# A helical minibinder against a probable molybdopterin binding domain

The surface this binder covers is made of a helix, the loop leading into it and a neighbouring strand, and it mixes nonpolar patches with charged side chains. It belongs to a probable molybdopterin binding domain protein from Bacillota. Every structure and every outcome described here comes from computational prediction, and none has been measured.

Target sequence: MDDITIEEVVIIPTGGEIKQGIVLDTNSPKLMELILKKWPDCKVIRTPPPEDDISAIQKEVKKWGKCKGIIFITGGAGGGKKFNSGLTVDCTHVAVLELIQNAESVEIHGSNGHLLAKIVVGKYEEKVIITLPGPTVEAVSGAKAALKVLDKGLLDCKVIAFEVADAIFSQYPQKEKILNQY

Starting binder, 74 residues: MTAEEIIQDVEDRLEKVIEIVESNKSRREKLEAAYKLMMIIAEYGEENPLDPDLKKFLQETFEALAELQEELYN

Backbone model:
């Protein structure tokens, strides 16, 4: 189990709607507040949103590997089952999983089988990469859980992934939902 | 609020953020001013299904504040 010092936190907002400015990135200022309240001396950077493609997201991640800390990547997850196509690439999670061979991955599904959230946690150079869902309440809840684990100075991607996923799962009304009354 | 009222409020607040950034206040105070305005801008965007010009203004100002925060570390 590796120890990690948190000197820098980078927030990479992803999603085509964020890049295009159709939806404003409400996650980033709330995450910045959370991080600076916990670690007042930590460097906190919100990047420009990358293009919604695998190589652009990987390029942004690669800029930030050298300083010890966290890369939070928000967005993606669950979007592949949206309205029209039925099959949409989740560029965020594909980008991260291709970059890190042994990442931990946790998926949260509703009782109807729909993907609600996907969490990927892994190490890239000196950073821990943690993906967070797009909805701000979920992203903030997951980030709080991640910061609690990392504040103990312990790097364990499996523990981080479980604690982040558990916090996000707790935001849904019931683990099993009301029995398919739809 | 109208779109013009929102733009004026954001511009007034941005002027105050710039004054703080250019002052002798601490880096933490400057960062706080920036991310608090980013939060206000995001709330305006969520609360108002807005015309394209206002959306563009809010997005561009939000991104400029994000860039400013990065520069405070350099």
């Amino acid at each position: 189990m590796d120890d990690i010092t948190i000197e820098e936190v980078v927030i990479i907002p992803t999603g085509g709607e964020i890049k295009q400015g159709i939806v404003l990135d409400t996650n980033s200022p709330k995450l910045m507040e959370l991080i600076l309240k916990k670690w007042p001396d930590c460097k906190v950077i919100r990047t420009p949103p990358p293009e919604d493609d695998i190589s652009a997201i990987q390029k942004e991640v690669k800029k930030w590997g050298k300083c010890k800390g966290i890369i939070f990547i928000t967005g993606g997850a669950g979007g592949g089952k949206k309205f029209n196509s039925g099959l949409t690439v989740d560029c965020t999670h594909v980008a991260v999983l291709e970059l890190i061979q042994n990442a931990e991955s946790v998926e949260i599904h509703g009782s109807n089988g729909h993907l609600l959230a996907k969490i990927v946690v892994g190490k890239y150079e000196e950073k821990v990469i943690i993906t967070l869902p797009g909805p701000t309440v979920e992203a903030v809840s997951g980030a709080k859980a991640a910061l609690k684990v990392l504040d103990k100075g312990l790097l364990d991607c499996k523990v981080i992934a479980f604690e982040v996923a558990d916090a996000i799962f707790s935001q849904y009304p019931q683990k099993e939902k009301i029995l398919n009354q739809y | 609020m109208t779109a013009e009222e929102i733009i004026q409020d954001v511009e007034d607040r941005l002027e105050k953020v710039i004054e703080i950034v250019e002052s002798n206040k601490s880096r933490r105070e400057k960062l706080e001013a920036a991310y608090k305005l980013m939060m206000i801008i995001a709330e305006y965007g969520e609360e108002n299904p807005l015309d394209p010009d206002l959306k563009k203004f809010l997005q561009e100002t939000f991104e400029a504040l994000a860039e400013l925060q990065e520069e405070l570390y350099n």

The binder's second helix lies across the target helix that carries Thr26, Pro29, Lys30, Met32, Glu33 and Leu36. Its third helix runs from the target's loop at Gly21, Leu24 and Asp25 to the strand spanning Lys43 to Arg46. Each variant is built on the baseline, meaning the best design so far, and is compared with it.

## The margins of helix 2

I41V leaves the ranking about where it was. The binder's Ile41, on helix 2, only grazes target Leu24, and valine does the same with one carbon fewer. That carbon seems to matter little here, and the starting design remains the baseline.

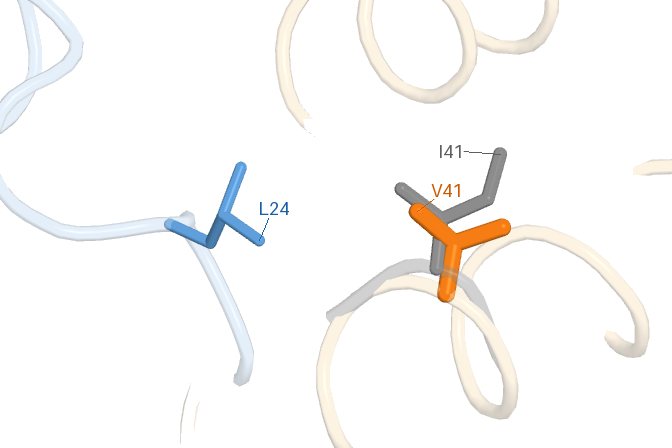
I41V beside target Leu24, with the old side chain in gray, the new one in orange and the target in blue. Dashes in these pictures mark polar contacts in a single prediction; the description keeps to bonds found in a majority of the models.

L31V is predicted to strengthen binding. Leucine and valine at this helix 2 position both barely reach target Leu36, so the local contact does not explain the gain. Elsewhere, binder Phe62 now rests on target Leu24, and binder Gln69 forms a hydrogen bond to the backbone of target Val44. The smaller side chain may let the binder settle a little differently. Val31 joins the baseline.

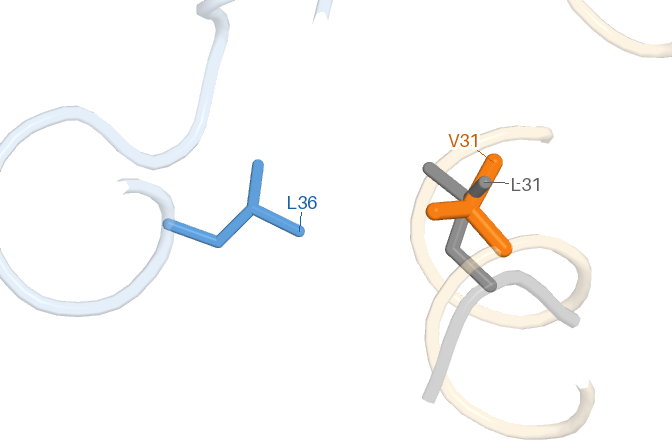
L31V next to target Leu36.

## Across the target's helix and strand

Y35S with Y73R brings a large predicted loss. In the baseline, Tyr35 on binder helix 2 lies against target Met32, Glu33 and Leu36, while Tyr73 on helix 3 leans on target Lys43 and hydrogen bonds to the Val44 backbone. The variant cannot be placed reliably on the target, so its contacts are unknown. Giving up two broad aromatic surfaces is a plausible cause, though the share of each mutation is unclear. Both tyrosines stay.

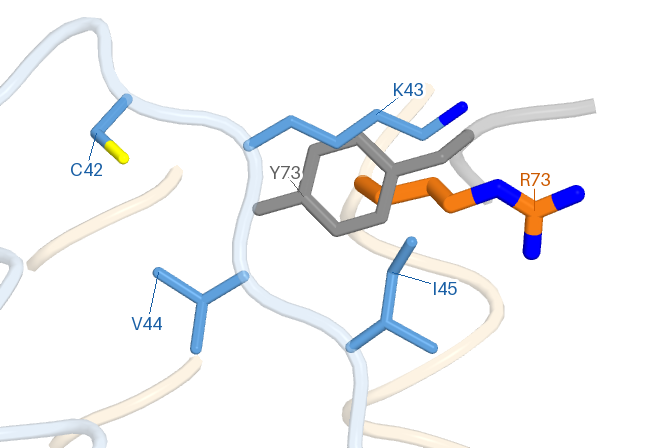
Y73R with target Cys42, Lys43, Val44 and Ile45.

A42Y together with Q69Y ranks far worse. The binder's small Ala42, on helix 2, sits against target Thr26, and Gln69 on helix 3 touches target Met32 while bonding to the Val44 backbone. With tyrosines in both places, the prediction finds no dependable binding arrangement. One or both rings may be too bulky for sites where the chains already meet, and neither is kept.

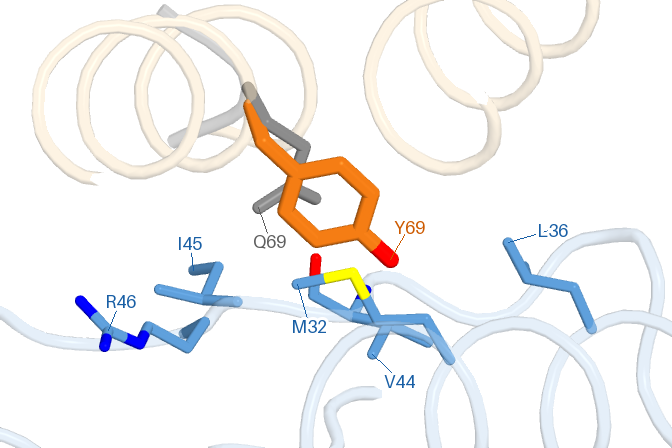
Q69Y, with the variant laid onto the earlier design's pose, among target Met32, Leu36, Val44, Ile45 and Arg46.

Combining Y35Q and M39F is predicted to destabilize the complex greatly. Binder Gln35 keeps the tyrosine's contact with target Met32 and bonds to the Val44 backbone, but lets go of Glu33 and Leu36. One turn along helix 2, Met39 covers target Pro29, Lys30 and Glu33, whereas phenylalanine trades Lys30 for Met32.

The changes spread. Binder Ala42 reaches target Pro29, binder Glu46 pairs with target Lys30, and binder Gln69 bonds to the backbone of target Arg46. Meanwhile the binder's Met38, Phe62 and Gln69 part from the target's Pro29, Asp25 and Met32, respectively. This looks like a shifted, poorer fit that the new polar contacts fail to repay. The baseline is unchanged.

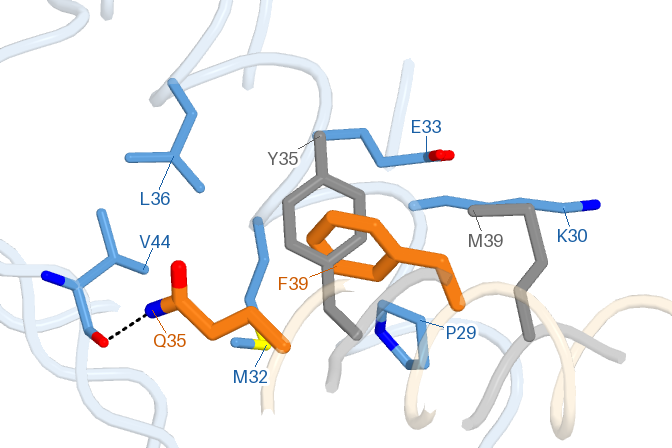
M39F and Y35Q with target Pro29, Lys30, Met32, Glu33, Leu36 and Val44.

## Around the target's Arg46 and Leu36

E63T is predicted to weaken binding sharply. Glu63, on binder helix 3, forms a salt bridge with target Arg46, and the shorter, neutral threonine holds no lasting contact with the target. Since this is the only mutation, the lost charge pair is the likely cause. Glu63 is retained.

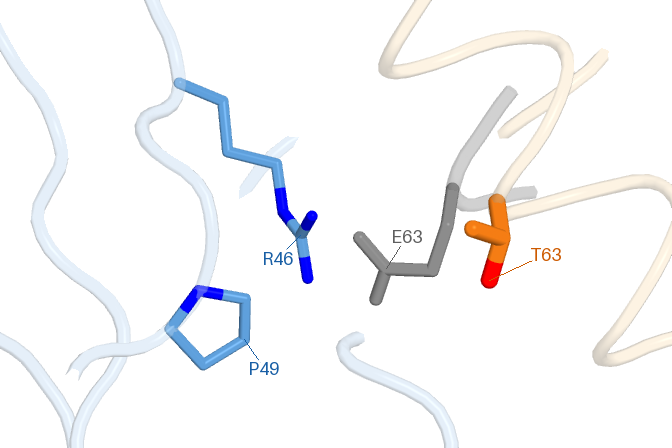
E63T near target Arg46 and Pro49.

V31I is inferior by the score. Isoleucine, like valine, only brushes target Leu36, so again the contacts offer no explanation. Valine now outranks both leucine and isoleucine at this binder position. Because isoleucine shares its branching at the beta carbon, valine's smaller size is the more likely advantage, and it stays.

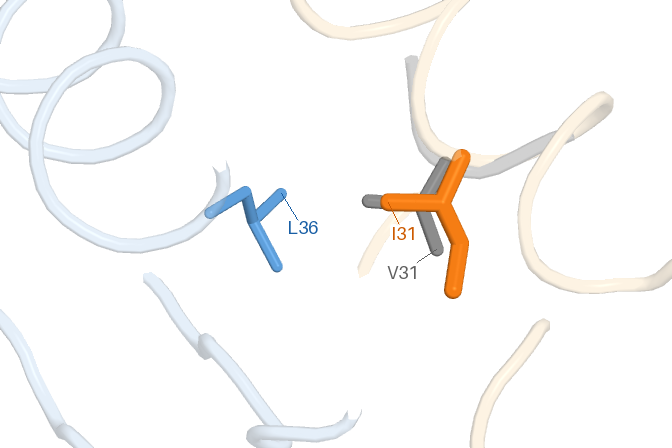
V31I next to target Leu36.

With E63L, the predicted loss is large. Leucine barely meets target Arg46 and cannot replace the glutamate's salt bridge. Binder Tyr73 picks up a hydrogen bond to the backbone of target Cys42, while binder Phe62 leaves target Leu24. A small polar residue and a larger nonpolar one have now both fared badly here, which points to the negative charge as the useful feature. The mutation is dropped.

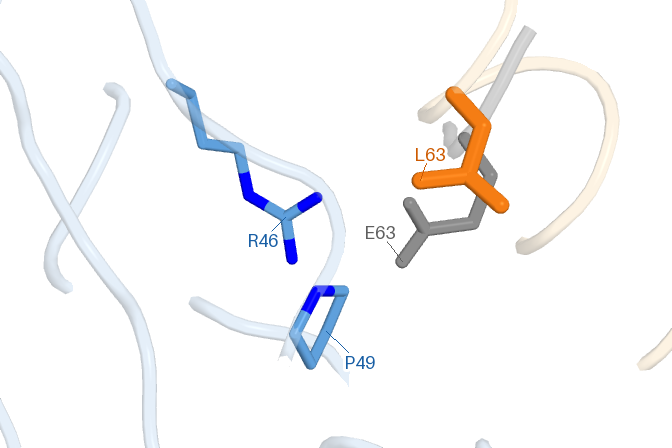
E63L near target Arg46 and Pro49.

E63H plus A66Q ranks far below the baseline. Histidine removes the acidic partner of target Arg46, and glutamine adds bulk one turn along helix 3, where binder Ala66 only skims the same arginine. No trustworthy placement of the binder emerges. Losing the salt bridge could be enough to account for the result, so this says little about Gln66 alone. Neither mutation is carried forward.

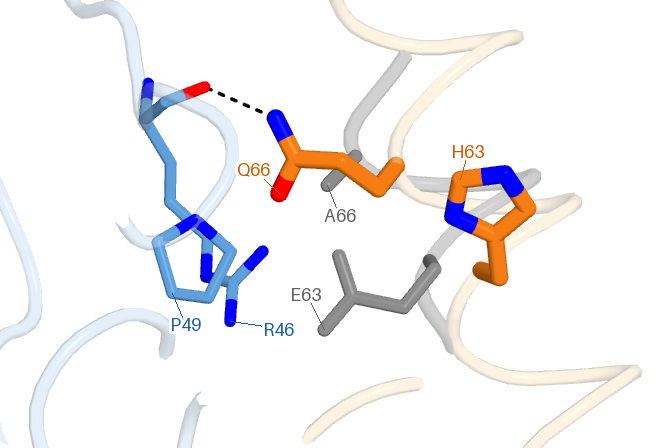
A66Q and E63H with target Arg46 and Pro49.

## Opposite the target's Pro29, and outlying positions

M39S makes no appreciable difference to predicted binding. Serine keeps the methionine's contact with target Pro29 but falls short of Lys30 and Glu33. Binder Glu43 now forms a salt bridge with target Lys30, which may make up for the lost packing. A long side chain therefore seems dispensable here, but without a gain the baseline keeps Met39.

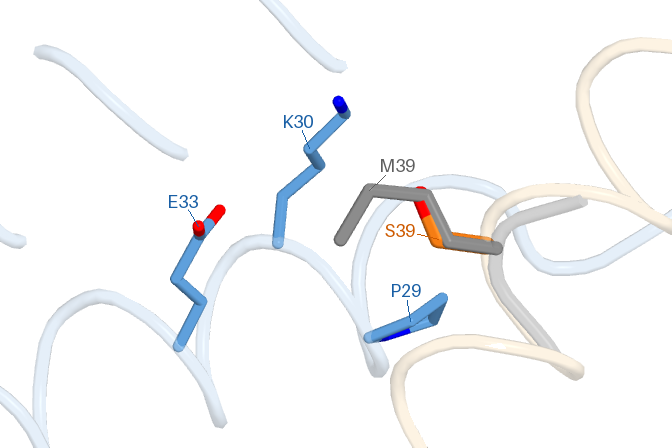
M39S opposite target Pro29, Lys30 and Glu33.

Pairing M39E with E63I is predicted to destabilize the complex severely. Binder Glu39 still touches target Pro29 and makes a salt bridge with Lys30, but it also brings its negative charge close to target Glu33. Binder Ile63 loses the bridge to Arg46 and finds no stable partner. Binder Phe62 exchanges target Leu24 for Arg46, binder Gln69 comes off target Met32, and binder Tyr73 loses its bond to the target's Val44 backbone. Given the single mutations at position 63, E63I could explain the loss by itself, leaving the net effect of Glu39 unresolved. Both are set aside.

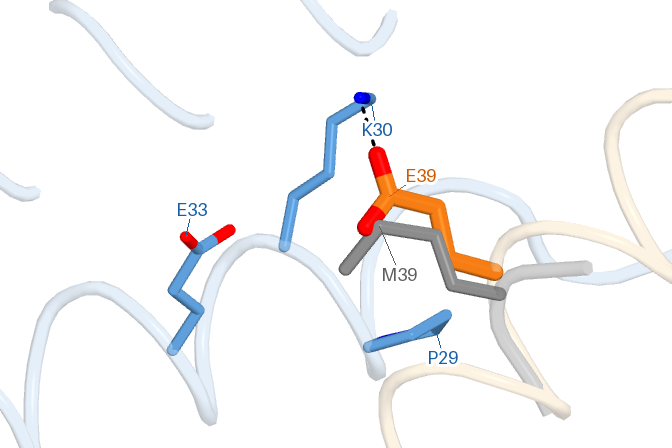
M39E opposite target Pro29, Lys30 and Glu33.

E4K ranks about level with the baseline. This position is on binder helix 1, where neither glutamate nor lysine holds a contact with the target, which is presumably why a charge reversal matters so little. Glu4 remains.

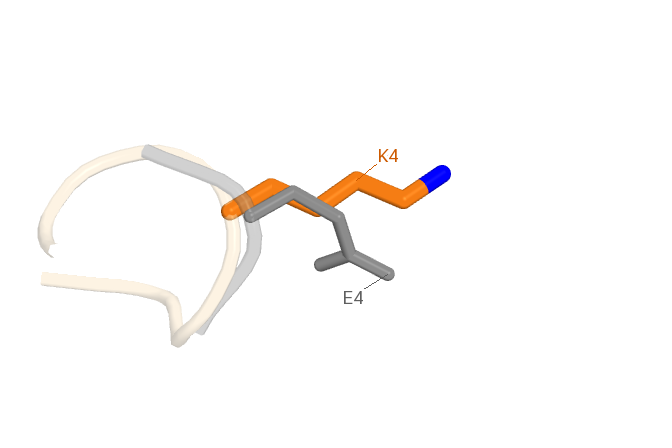
E4K, with no target residue close enough to be drawn.

E46A with Y73F is predicted to weaken binding. On binder helix 2, Glu46 rests against target Thr26, a contact that alanine does not maintain. Binder Phe73 lies against target Lys43 and Val44, but lacks the hydroxyl that lets tyrosine bond to the Val44 backbone. Binder Phe62 also slips off target Leu24. Each mutation removes an interaction, so either could be responsible, and the baseline stands.

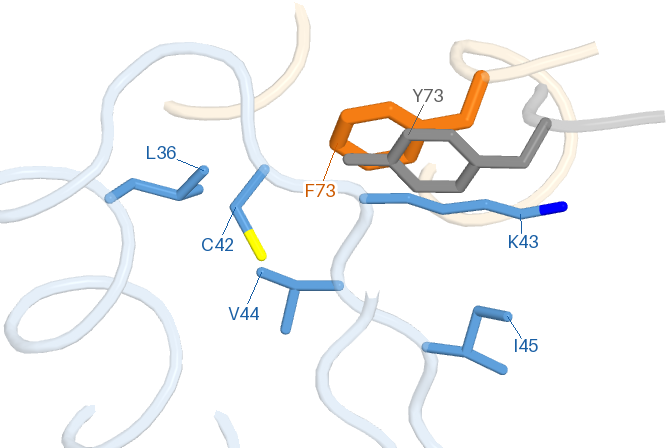
Y73F with target Leu36, Cys42, Lys43, Val44 and Ile45.

M38L is far inferior by the score. Met38 on binder helix 2 presses against target Pro29, and leucine keeps that contact while adding target Met32, so the contacts do not account for the loss. Perhaps the flexible, unbranched methionine fits a space that a branched side chain fills awkwardly. Met38 is kept.

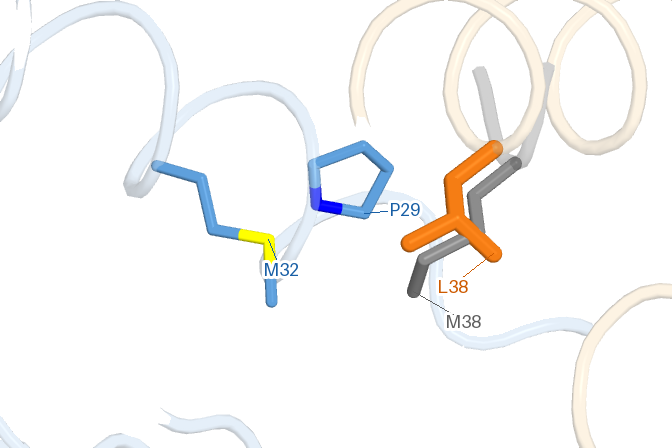
M38L against target Pro29 and Met32.

## The target's loops

Q59H gives a predicted gain. Gln59, on binder helix 3, lies against target Gly21 and Leu24, while histidine touches only Gly21, and binder Phe62 loses Leu24 as well. A flat ring may sit well on the backbone that a glycine leaves exposed, but the contacts alone do not explain the improvement. His59 enters the baseline alongside Val31.

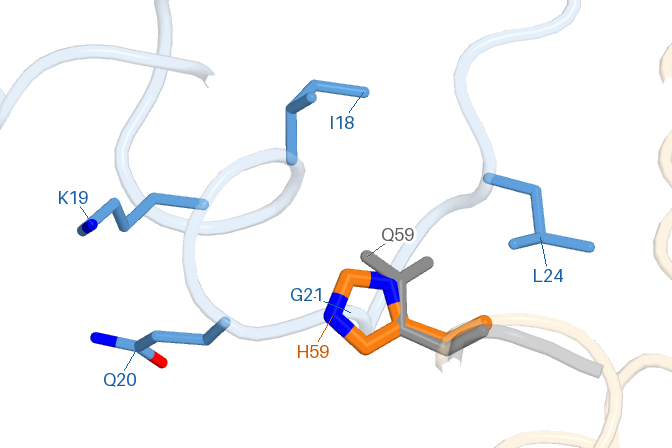
Q59H with target Ile18, Lys19, Gln20, Gly21 and Leu24.

R28Q together with F62Y is predicted to stabilize the complex. On binder helix 2, Arg28 touches target Leu36 and Pro40 and bonds to the Leu36 backbone, whereas glutamine retains only Pro40. On helix 3, Phe62 lies on target Asp25 and Pro29. Tyrosine preserves that packing, extends it to target Arg46, and hydrogen bonds to both the side chain and the backbone of Asp25. The added hydroxyl is an appealing explanation, since it finds polar partners without costing the ring its seat, but no variant separates the two mutations. Both are carried forward.

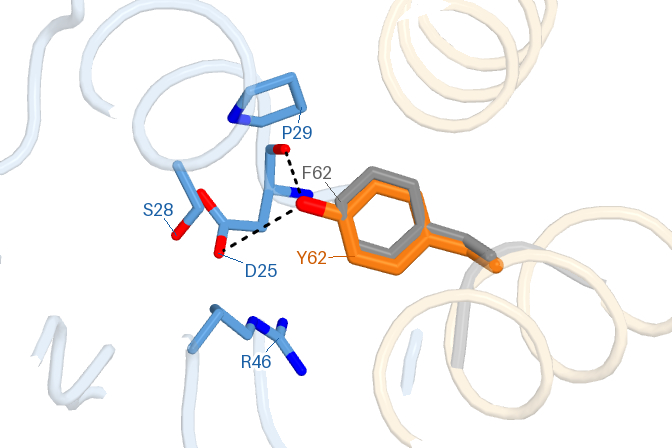
F62Y with target Asp25, Ser28, Pro29 and Arg46.

## The whole interface

The best design overall is: MTAEEIIQDVEDRLEKVIEIVESNKSRQEKVEAAYKLMMIIAEYGEENPLDPDLKKFLHETYEALAELQEELYN

It carries R28Q, L31V, Q59H and F62Y, ranks far better than the start, and has a confidently predicted interface.

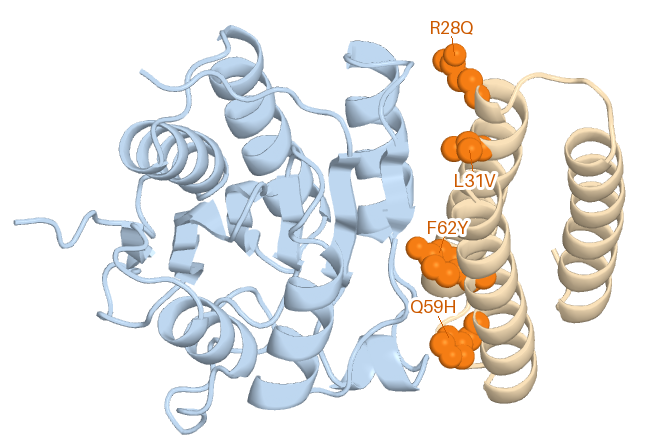
The final complex, with the target in pale blue, the binder in pale orange and the side chains that differ from the start as orange spheres.

The predictions favor a binder that packs along the target's helix and makes polar links to the flanking loop and strand. The clearest preferences, each isolated by single mutations, are an acidic Glu63 facing target Arg46, a flexible Met38 on target Pro29, a small Val31 near target Leu36, and His59 against target Gly21.

With less certainty, because the evidence comes from paired mutations, they favor Tyr35 over target Met32, Glu33 and Leu36, and Tyr62 bonded to target Asp25, accompanied by Gln28 at target Pro40. The same caution applies to binder Gln69 and Tyr73 as hydrogen bond partners for the target's Val44 backbone, and to binder Ala42 and Glu46 against target Thr26.

The binder tolerates lysine at position 4, serine at 39 and valine at 41. The predictions argue against removing the charge at 63, putting leucine at 38, enlarging Val31, replacing both aromatic rings at 35 and 73, or introducing bulky rings at 42 and 69 together.